An arginine on a loop of the target, a DUF3237 domain-containing protein from Eubacteriales, stood out at this site: it met both acidic and aromatic side chains of a 68-residue helical minibinder. Every structure and binding effect described here was computed, not measured.

Target: MRRRARRRYTETVQNQSGGDSAVFPQQQTKEALSVQEVLTIWVDLADTYEVQGASGMARLLPFTGRAEGPDFTGVILPGGVDTQRRAPGGCLHLSARYMLEGTDSSGAACRIFVENNAVTDADGKFRKTQPAILTDSPVLAWLESARLEGTLTSREKGVVIRIFARPQP

Starting binder: EELSEEELWEEVRKNVPEKLKEFVKEFGEEHGFDPEMSPLEFMFEVFSNDLYDEFIEKYRELRKEYLQ

In silico complex, binder last:
Amino acid sequence: MRRRARRRYTETVQNQSGGDSAVFPQQQTKEALSVQEVLTIWVDLADTYEVQGASGMARLLPFTGRAEGPDFTGVILPGGVDTQRRAPGGCLHLSARYMLEGTDSSGAACRIFVENNAVTDADGKFRKTQPAILTDSPVLAWLESARLEGTLTSREKGVVIRIFARPQP
Amino acid sequence: EELSEEELWEEVRKNVPEKLKEFVKEFGEEHGFDPEMSPLEFMFEVFSNDLYDEFIEKYRELRKEYLQ
């Protein structure tokens, strides 16, 4: 396995450290331009269903759970499922689709649809994910166009997904 | 100790014990991370560069050694 070559910090979330445009309102902050924690999702895995065919393997992992973030608290509605597939000789892919229902930071009831995709890393594990979000919450609507990245860690009853937003370039 | 992966990452994200701060800093420098990055950015870089297992295994070992 190739060890990732070291990368110096030249890639920039700093596009706005050059707030050199005069009289800039103080709305442009380094904190607003840095990585933000958006959602933590505690996934409780249930039974796993798997089939091996001649053209590959498929696996369904139904789940339940809950989610929290700075602007949301709620639960995973029934029907959440992780669908995994592997072609012969290929990497394992996952696509989890689920609906969150809860309350945003304005106090309004809302839903958040999540489709989270990943491929196993060089060690054969799912560690990083590519989430996409749709929501009817005005407070959370910015997530639909945000640069979202997800992480996955193990827990006793399943996994924890943390979704982060990077600043736009 | 017996902290889960989830609990270890919460510690790294929120409050690295003083005795482990040098390891975290040195790990980042070894891999070319920005020395001024936030804990959240550090977490992303570790995951993005496929360094998760290497980091967490060593961090857990040192944590056990230093915080016994």
């Amino acid at each position: 396995m190739r060890r990732r070559a070291r990368r110096r910090y030249t890639e920039t979330v700093q596009n706005q450290s050059g707030g050199d445009s005069a009289v800039f309102p103080q709305q442009q902050t380094k904190e607003a331009l840095s990585v933000q924690e958006v959602l933590t999702i505690w996934v409780d895995l249930a039974d796993t269903y798997e089939v091996q065919g001649a053209s590959g393997m498929a696996r369904l992992l139904p789940f339940t759970g809950r989610a929290e973030g700075p602007d949301f608290t709620g639960v995973i509605l029934p029907g959440g499922v992780d669908t995994q597939r592997r072609a012969p000789g290929g990497c394992l892919h996952l696509s989890a689709r689920y609906m969150l229902e809860g309350t945003d930071s304005s106090g309004a009831a809302c839903r958040i649809f999540v489709e989270n995709n990943a491929v196993t890393d060089a060690d054969g594990k799912f560690r990083k994910t590519q989430p996409a979000i749709l929501t009817d919450s005005p407070v959370l609507a910015w997530l639909e166009s945000a640069r979202l990245e997800g992480t996955l860690t193990s827990r006793e009853k399943g996994v924890v997904i943390r979704i982060f937003a990077r600043p736009q370039p | 100790e017996e902290l889960s992966e989830e609990e270890l990452w919460e510690e790294v994200r929120k409050n690295v014990p003083e005795k482990l701060k040098e390891f975290v800093k040195e790990f980042g420098e070894e891999h070319g991370f920005d020395p001024e990055m936030s804990p959240l950015e550090f977490m992303f870089e570790v995951f993005s560069n496929d360094l998760y297992d290497e980091f967490i295994e060593k961090y857990r070992e040192l944590r056990k050694e230093y915080l016994q």

That arginine was Arg127. Nearby target strands carried Thr151, Thr153, Arg162 and Phe164, faced by binder helices 1 and 3. Each variant was made from the baseline, the best design up to that point.

## L40K

Binder Leu40, in helix 3, rested against target Val35 and Phe164. The predicted effect of L40K was a decline in affinity from the baseline. No reliable pose emerged, probably because a charged amine suited that greasy patch poorly.

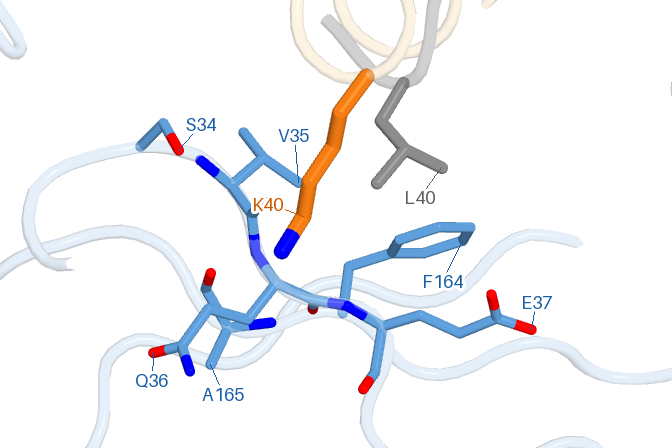
L40K overlaid on the earlier pose near Val35 and Phe164, with the old side chain gray, the new one orange and target residues blue. The close-ups each come from a single predicted structure, whose polar contacts are dashed; some don't hold up in repeat predictions, and the text doesn't count them.

## F44W

Binder Phe44, a turn further along, touched target Val35, Glu149 and Phe164. Relative to the baseline, F44W lowered predicted affinity. The complex could not be modelled with confidence; the larger indole may not have fitted the space.

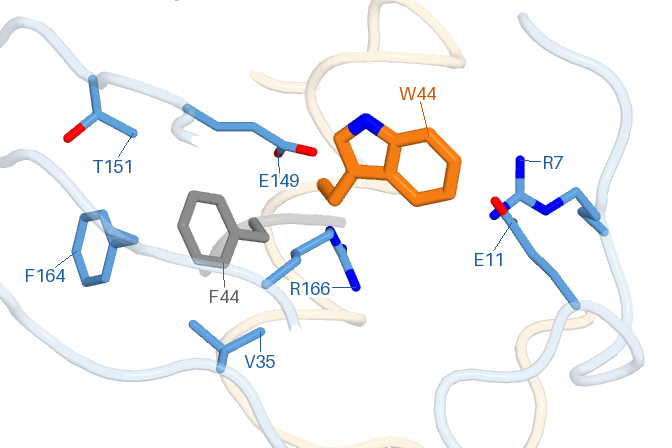
F44W overlaid on the earlier pose near target Val35, Glu149 and Phe164.

## E6R + H31F

Binder Glu6, in helix 1, hydrogen-bonded to target Trp42 and lay against Val160, while His31 in helix 2 had no lasting target contact. E6R + H31F looked like a worse binder in the prediction. Its placement was uncertain. An arginine near target Arg162 might have been repelled, but neither mutation was tested alone.

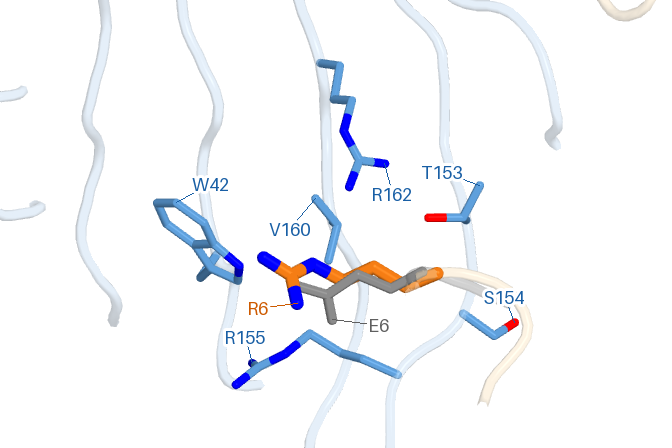
E6R overlaid on the earlier pose near target Trp42, Val160 and Arg162.

## R13K

Binder Arg13, in helix 1, formed a salt bridge with target Glu37, close to the similarly charged Arg162. The short version for R13K: weaker predicted binding. It gave no dependable pose despite keeping the charge, so arginine's reach or hydrogen-bonding geometry may have mattered.

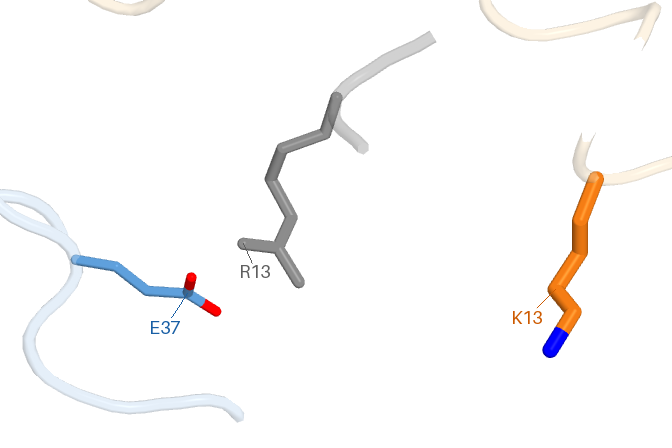
R13K overlaid on the earlier pose beside target Glu37.

## W9Y + F47H

Binder Trp9, in helix 1, leaned on target Thr153, and Phe47, in helix 3, on Arg127 and Thr151. The computed affinity of W9Y + F47H was an improvement, and this became the baseline.

The binder moved: Tyr9 touched target Arg162 as well as Thr153, and His47 kept its predecessor's partners. Binder Glu6 traded its hydrogen bond to Trp42 for a salt bridge with Arg162. The smaller ring at position 9 may have let helix 1 settle differently, though this variant could not apportion the credit.

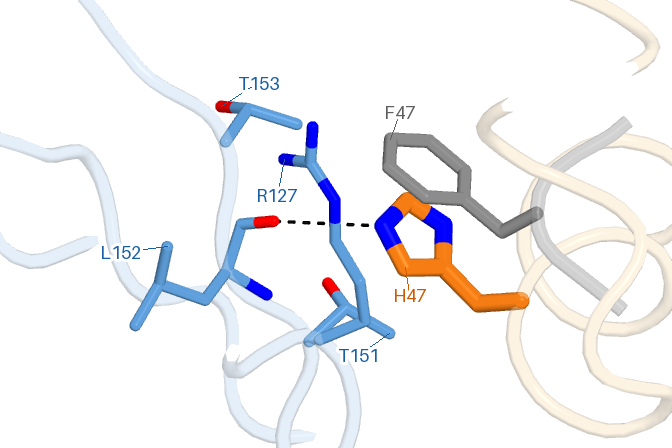
F47H beside target Arg127, Thr151 and Thr153.

## D53A

Binder Asp53, in helix 4, made salt bridges with target Lys125 and Arg127, although Asp121 and Asp123 lay close by. D53A sharply lowered predicted affinity. No convincing complex remained, suggesting that those bridges outweighed any repulsion from the loop's acids.

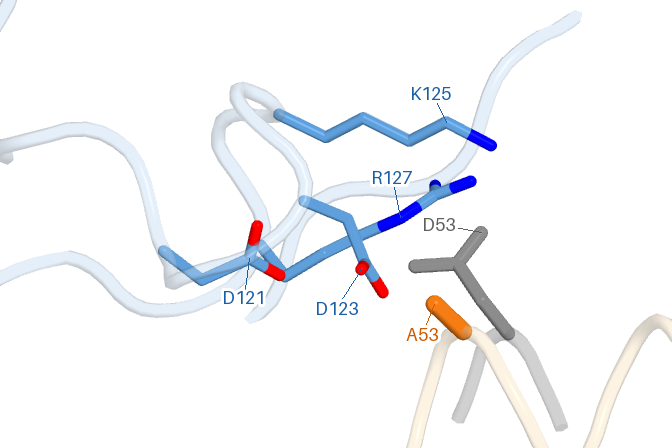
D53A overlaid on the earlier pose near target Asp121, Asp123, Lys125 and Arg127.

## K14N

Binder Lys14, in helix 1, had no persistent contact with the target. K14N looked like a better binder in the model and was carried forward. The pose shifted, but Asn14 made no stable contact either, so the contacts did not explain the gain.

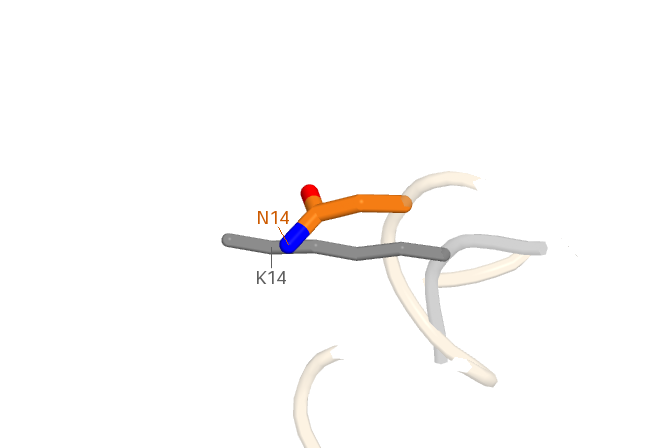
K14N, with no target residue close enough to be drawn.

## E5D

Binder Glu5, in helix 1, paired with target Arg127 and touched Ser154, hydrogen-bonding to its backbone. For E5D, the prediction came down to little or no change, and Glu5 stayed.

Asp5 kept those interactions and also touched Thr153. Elsewhere, small gains came with losses, including the bridge from binder Asp53 to target Lys125. Either length of acid apparently served here.

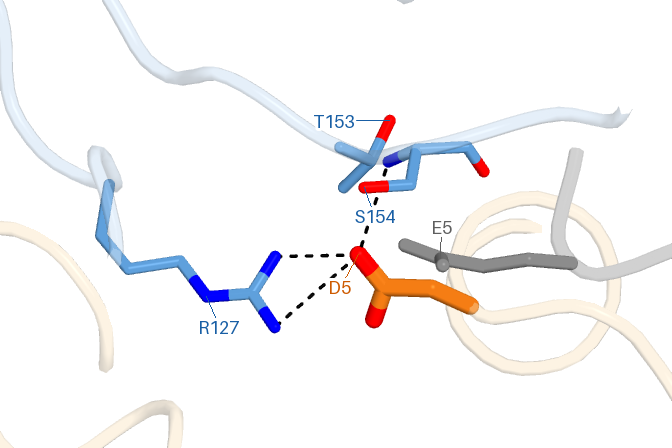
E5D beside target Arg127, Thr153 and Ser154.

## F44H

In this baseline, binder Phe44 contacted target Val35, Glu149, Phe164 and Arg166. Modelled affinity declined with F44H. In a shifted pose, His44 hydrogen-bonded to Glu149 and still met Val35 and Phe164, but lost Arg166. Together with the tryptophan result, this suggested a preference for a nonpolar ring of phenylalanine's size.

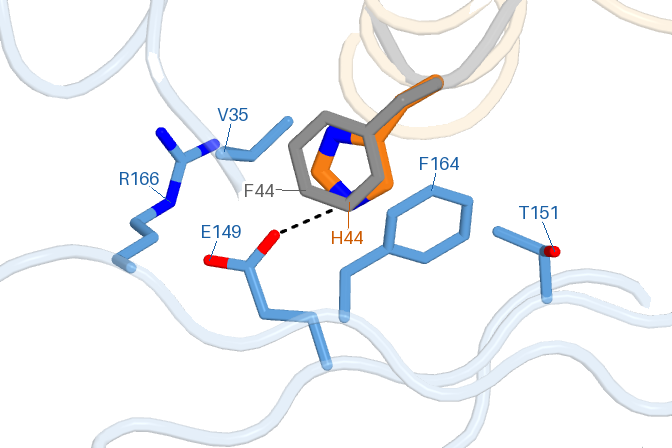
F44H near target Val35, Glu149, Phe164 and Arg166, with the old binder overlaid on the new pose.

## E10K

Binder Glu10, in helix 1, formed a salt bridge with target Arg162. Against the baseline, E10K cut predicted affinity steeply. The model found no secure placement, plausibly because an attraction to Arg162 had become a repulsion.

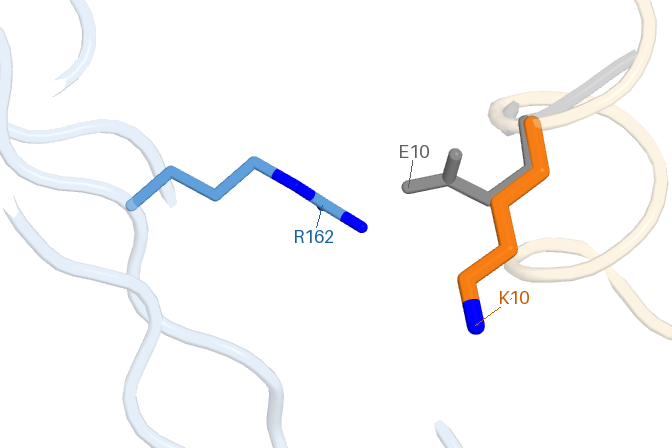
E10K overlaid on the earlier pose beside target Arg162.

## E5R

Binder Glu5 still linked target Arg127 with the Ser154 backbone. E5R looked like a far worse binder by prediction. Its pose was unreliable. Unlike aspartate, arginine would have faced Arg127 with a like charge, which pointed to charge as the key property here.

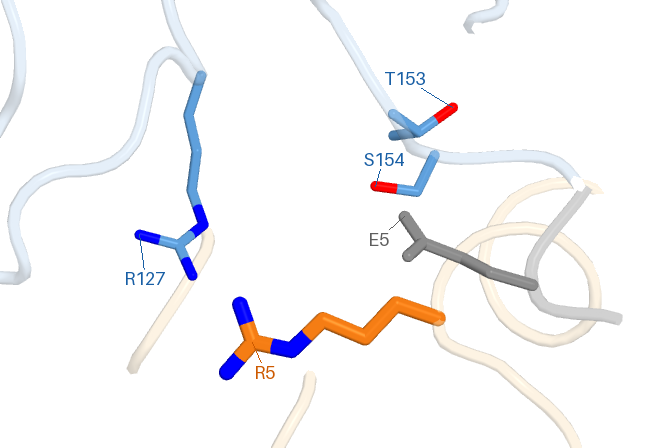
E5R near target Arg127, Thr153 and Ser154.

## L40F

Binder Leu40 now rested on target Phe164. In short, L40F was expected to bind less well. The binder shifted, and Phe40 touched target Val13 instead of Phe164. Being hydrophobic was apparently not enough; the ring may have been too bulky for leucine's place.

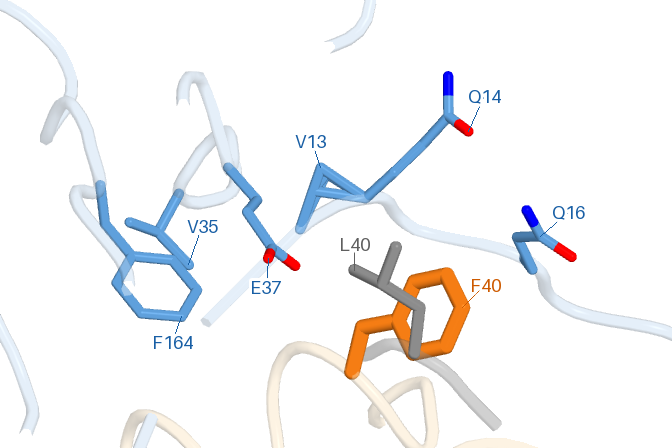
L40F near target Val13, Val35 and Phe164.

## E41M

Binder Glu41, in helix 3, only grazed target Val35. Computed affinity for E41M showed no real departure from the baseline, and the mutation was not kept. Met41 settled against Val35 as the pose moved, but extra nonpolar contact at this apparently peripheral spot brought no net benefit.

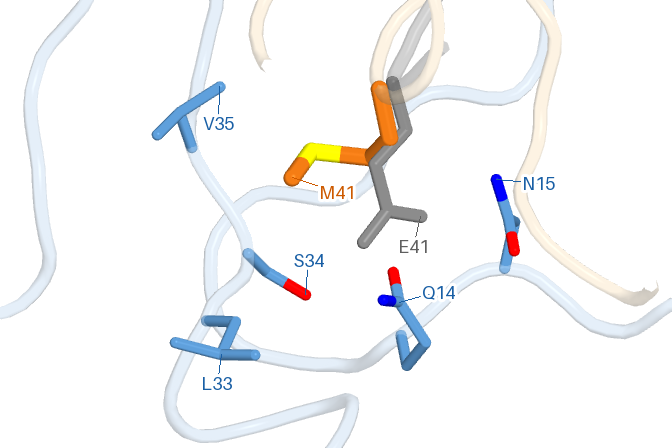
E41M near target Leu33, Ser34 and Val35, with the old binder overlaid on the new pose.

## H47F

Binder His47 lay against target Arg127 and Thr151. H47F, restoring the original residue, raised predicted affinity greatly and became the baseline.

Phe47 kept both partners and added Thr153, which binder Tyr9 ceased to touch. The larger, less polar ring probably covered the threonines and the arginine's side chain better. By inference, the earlier double mutant had gained through W9Y and despite F47H.

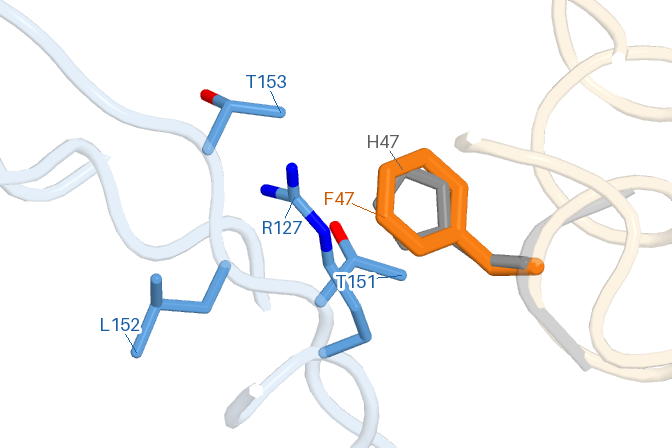
H47F beside target Arg127, Thr151 and Thr153.

## E5K + E10D

Binder Glu5 contacted target Arg127, Thr153 and Ser154, while Glu10 paired with Arg162. E5K + E10D was modelled as a much worse binder. No trustworthy pose resulted. Lysine facing Arg127 echoed E5R, but the shorter acid at position 10 could not be judged separately.

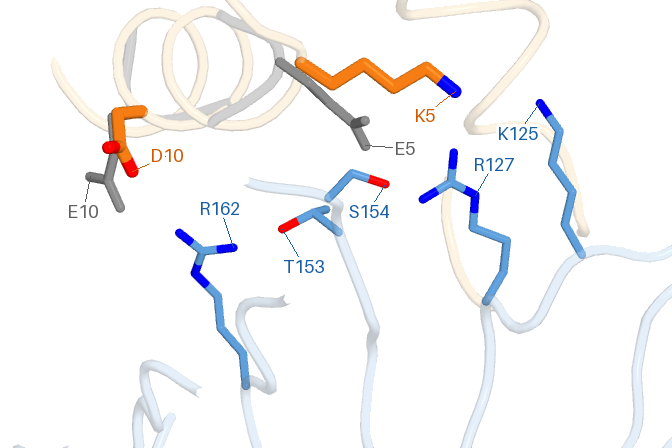
E5K + E10D overlaid on the earlier pose near target Arg127, Ser154 and Arg162.

## L40V

In the current baseline, binder Leu40 touched both target Val35 and Phe164. The upshot for L40V was weaker predicted binding.

Val40 reached only Phe164. Binder Glu5 and Glu6 also lost Thr153, and Glu6 switched its salt bridge from target Arg162 to Arg155. Valine seemed too short, leaving leucine a better fit than the smaller, bulkier or charged alternatives tried.

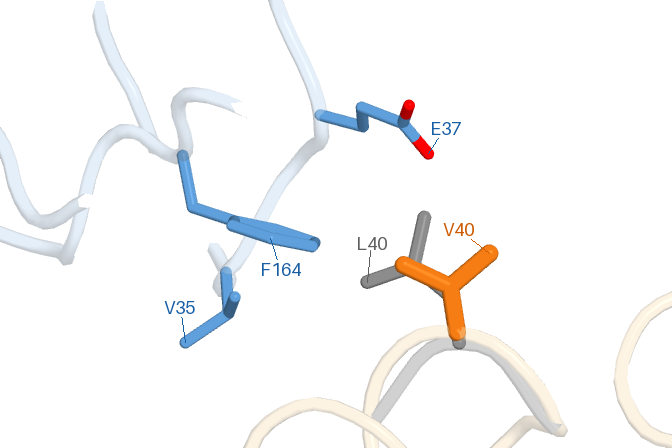
L40V beside target Val35 and Phe164.

## F47E

Binder Phe47 covered target Arg127, Thr151 and Thr153. Predicted affinity fell far below the baseline with F47E.

Glu47 hydrogen-bonded to Thr151 and bridged to Arg162, but let go of Arg127. In the shifted pose, binder Glu5 lost its own bridge to Arg127 and its packing against Thr153 and Ser154. New polar bonds apparently could not replace a nonpolar ring, consistent with histidine also trailing phenylalanine.

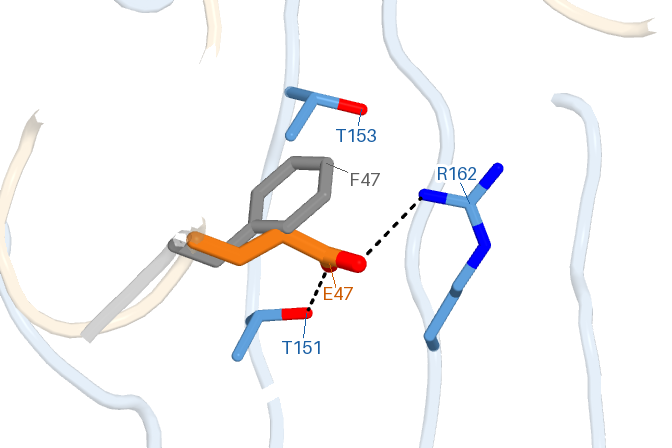
F47E near target Thr151, Thr153 and Arg162, with the old binder overlaid on the new pose.

## E5Y + E10R

Binder Glu5 and Glu10 were paired with target Arg127 and Arg162, respectively. E5Y + E10R drove expected affinity down sharply. The binder could not be placed reliably. Both acids were gone and a positive charge faced Arg162, a likely explanation, though each mutation's share was unknown.

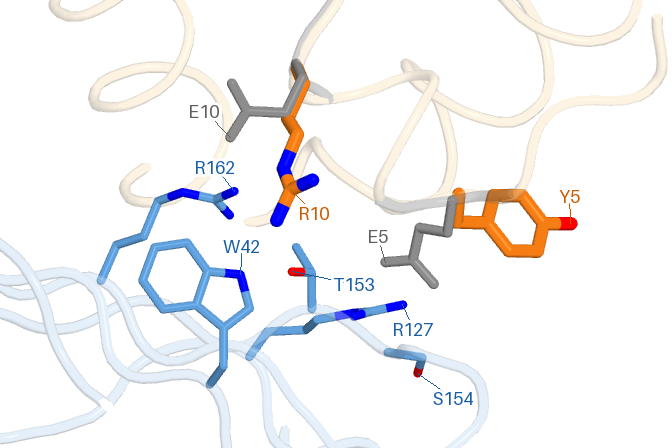
E5Y + E10R overlaid on the earlier pose near target Arg127, Ser154 and Arg162.

## What the predictions favored

The best design was the starting binder with W9Y + K14N, position 47 having returned to phenylalanine. It was predicted to bind far better than the start, with a confidently modelled interface.

Final binder: EELSEEELYEEVRNNVPEKLKEFVKEFGEEHGFDPEMSPLEFMFEVFSNDLYDEFIEKYRELRKEYLQ

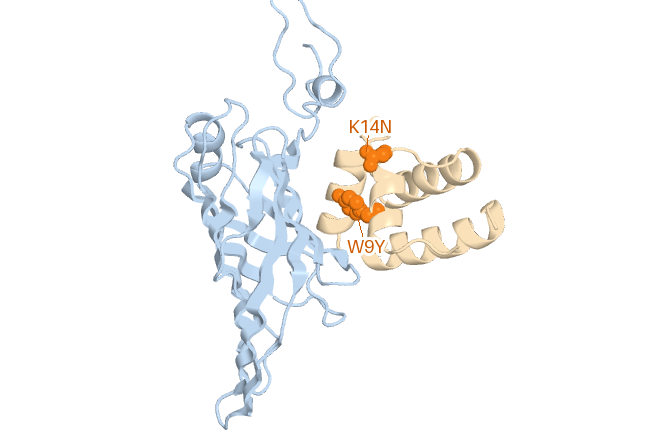
The final complex, with the target pale blue, the binder pale orange and side chains that differ from the start as orange spheres.

The predictions favored acids facing the target's basic residues: binder Glu5 or Asp5 at Arg127, Glu10 at Arg162, and Asp53 at Lys125 and Arg127. Binder Glu6 and Asp50 added bridges to target Arg162 and Lys128, though neither was tested alone. Opposite target Glu37, binder Arg13 was preferred to lysine.

The nonpolar contacts called for a close fit: binder Leu40 and Phe44 over target Val35 and Phe164, and Phe47 over Arg127, Thr151 and Thr153. Binder Tyr9 against target Arg162 was favored by inference, and Asn14 for reasons the contacts did not reveal.

The changes to avoid, by these predictions, were positive charges at binder positions 5 and 10, loss of the acid at 53, a polar replacement for either phenylalanine, a bigger ring at 44, and anything tried in place of Leu40.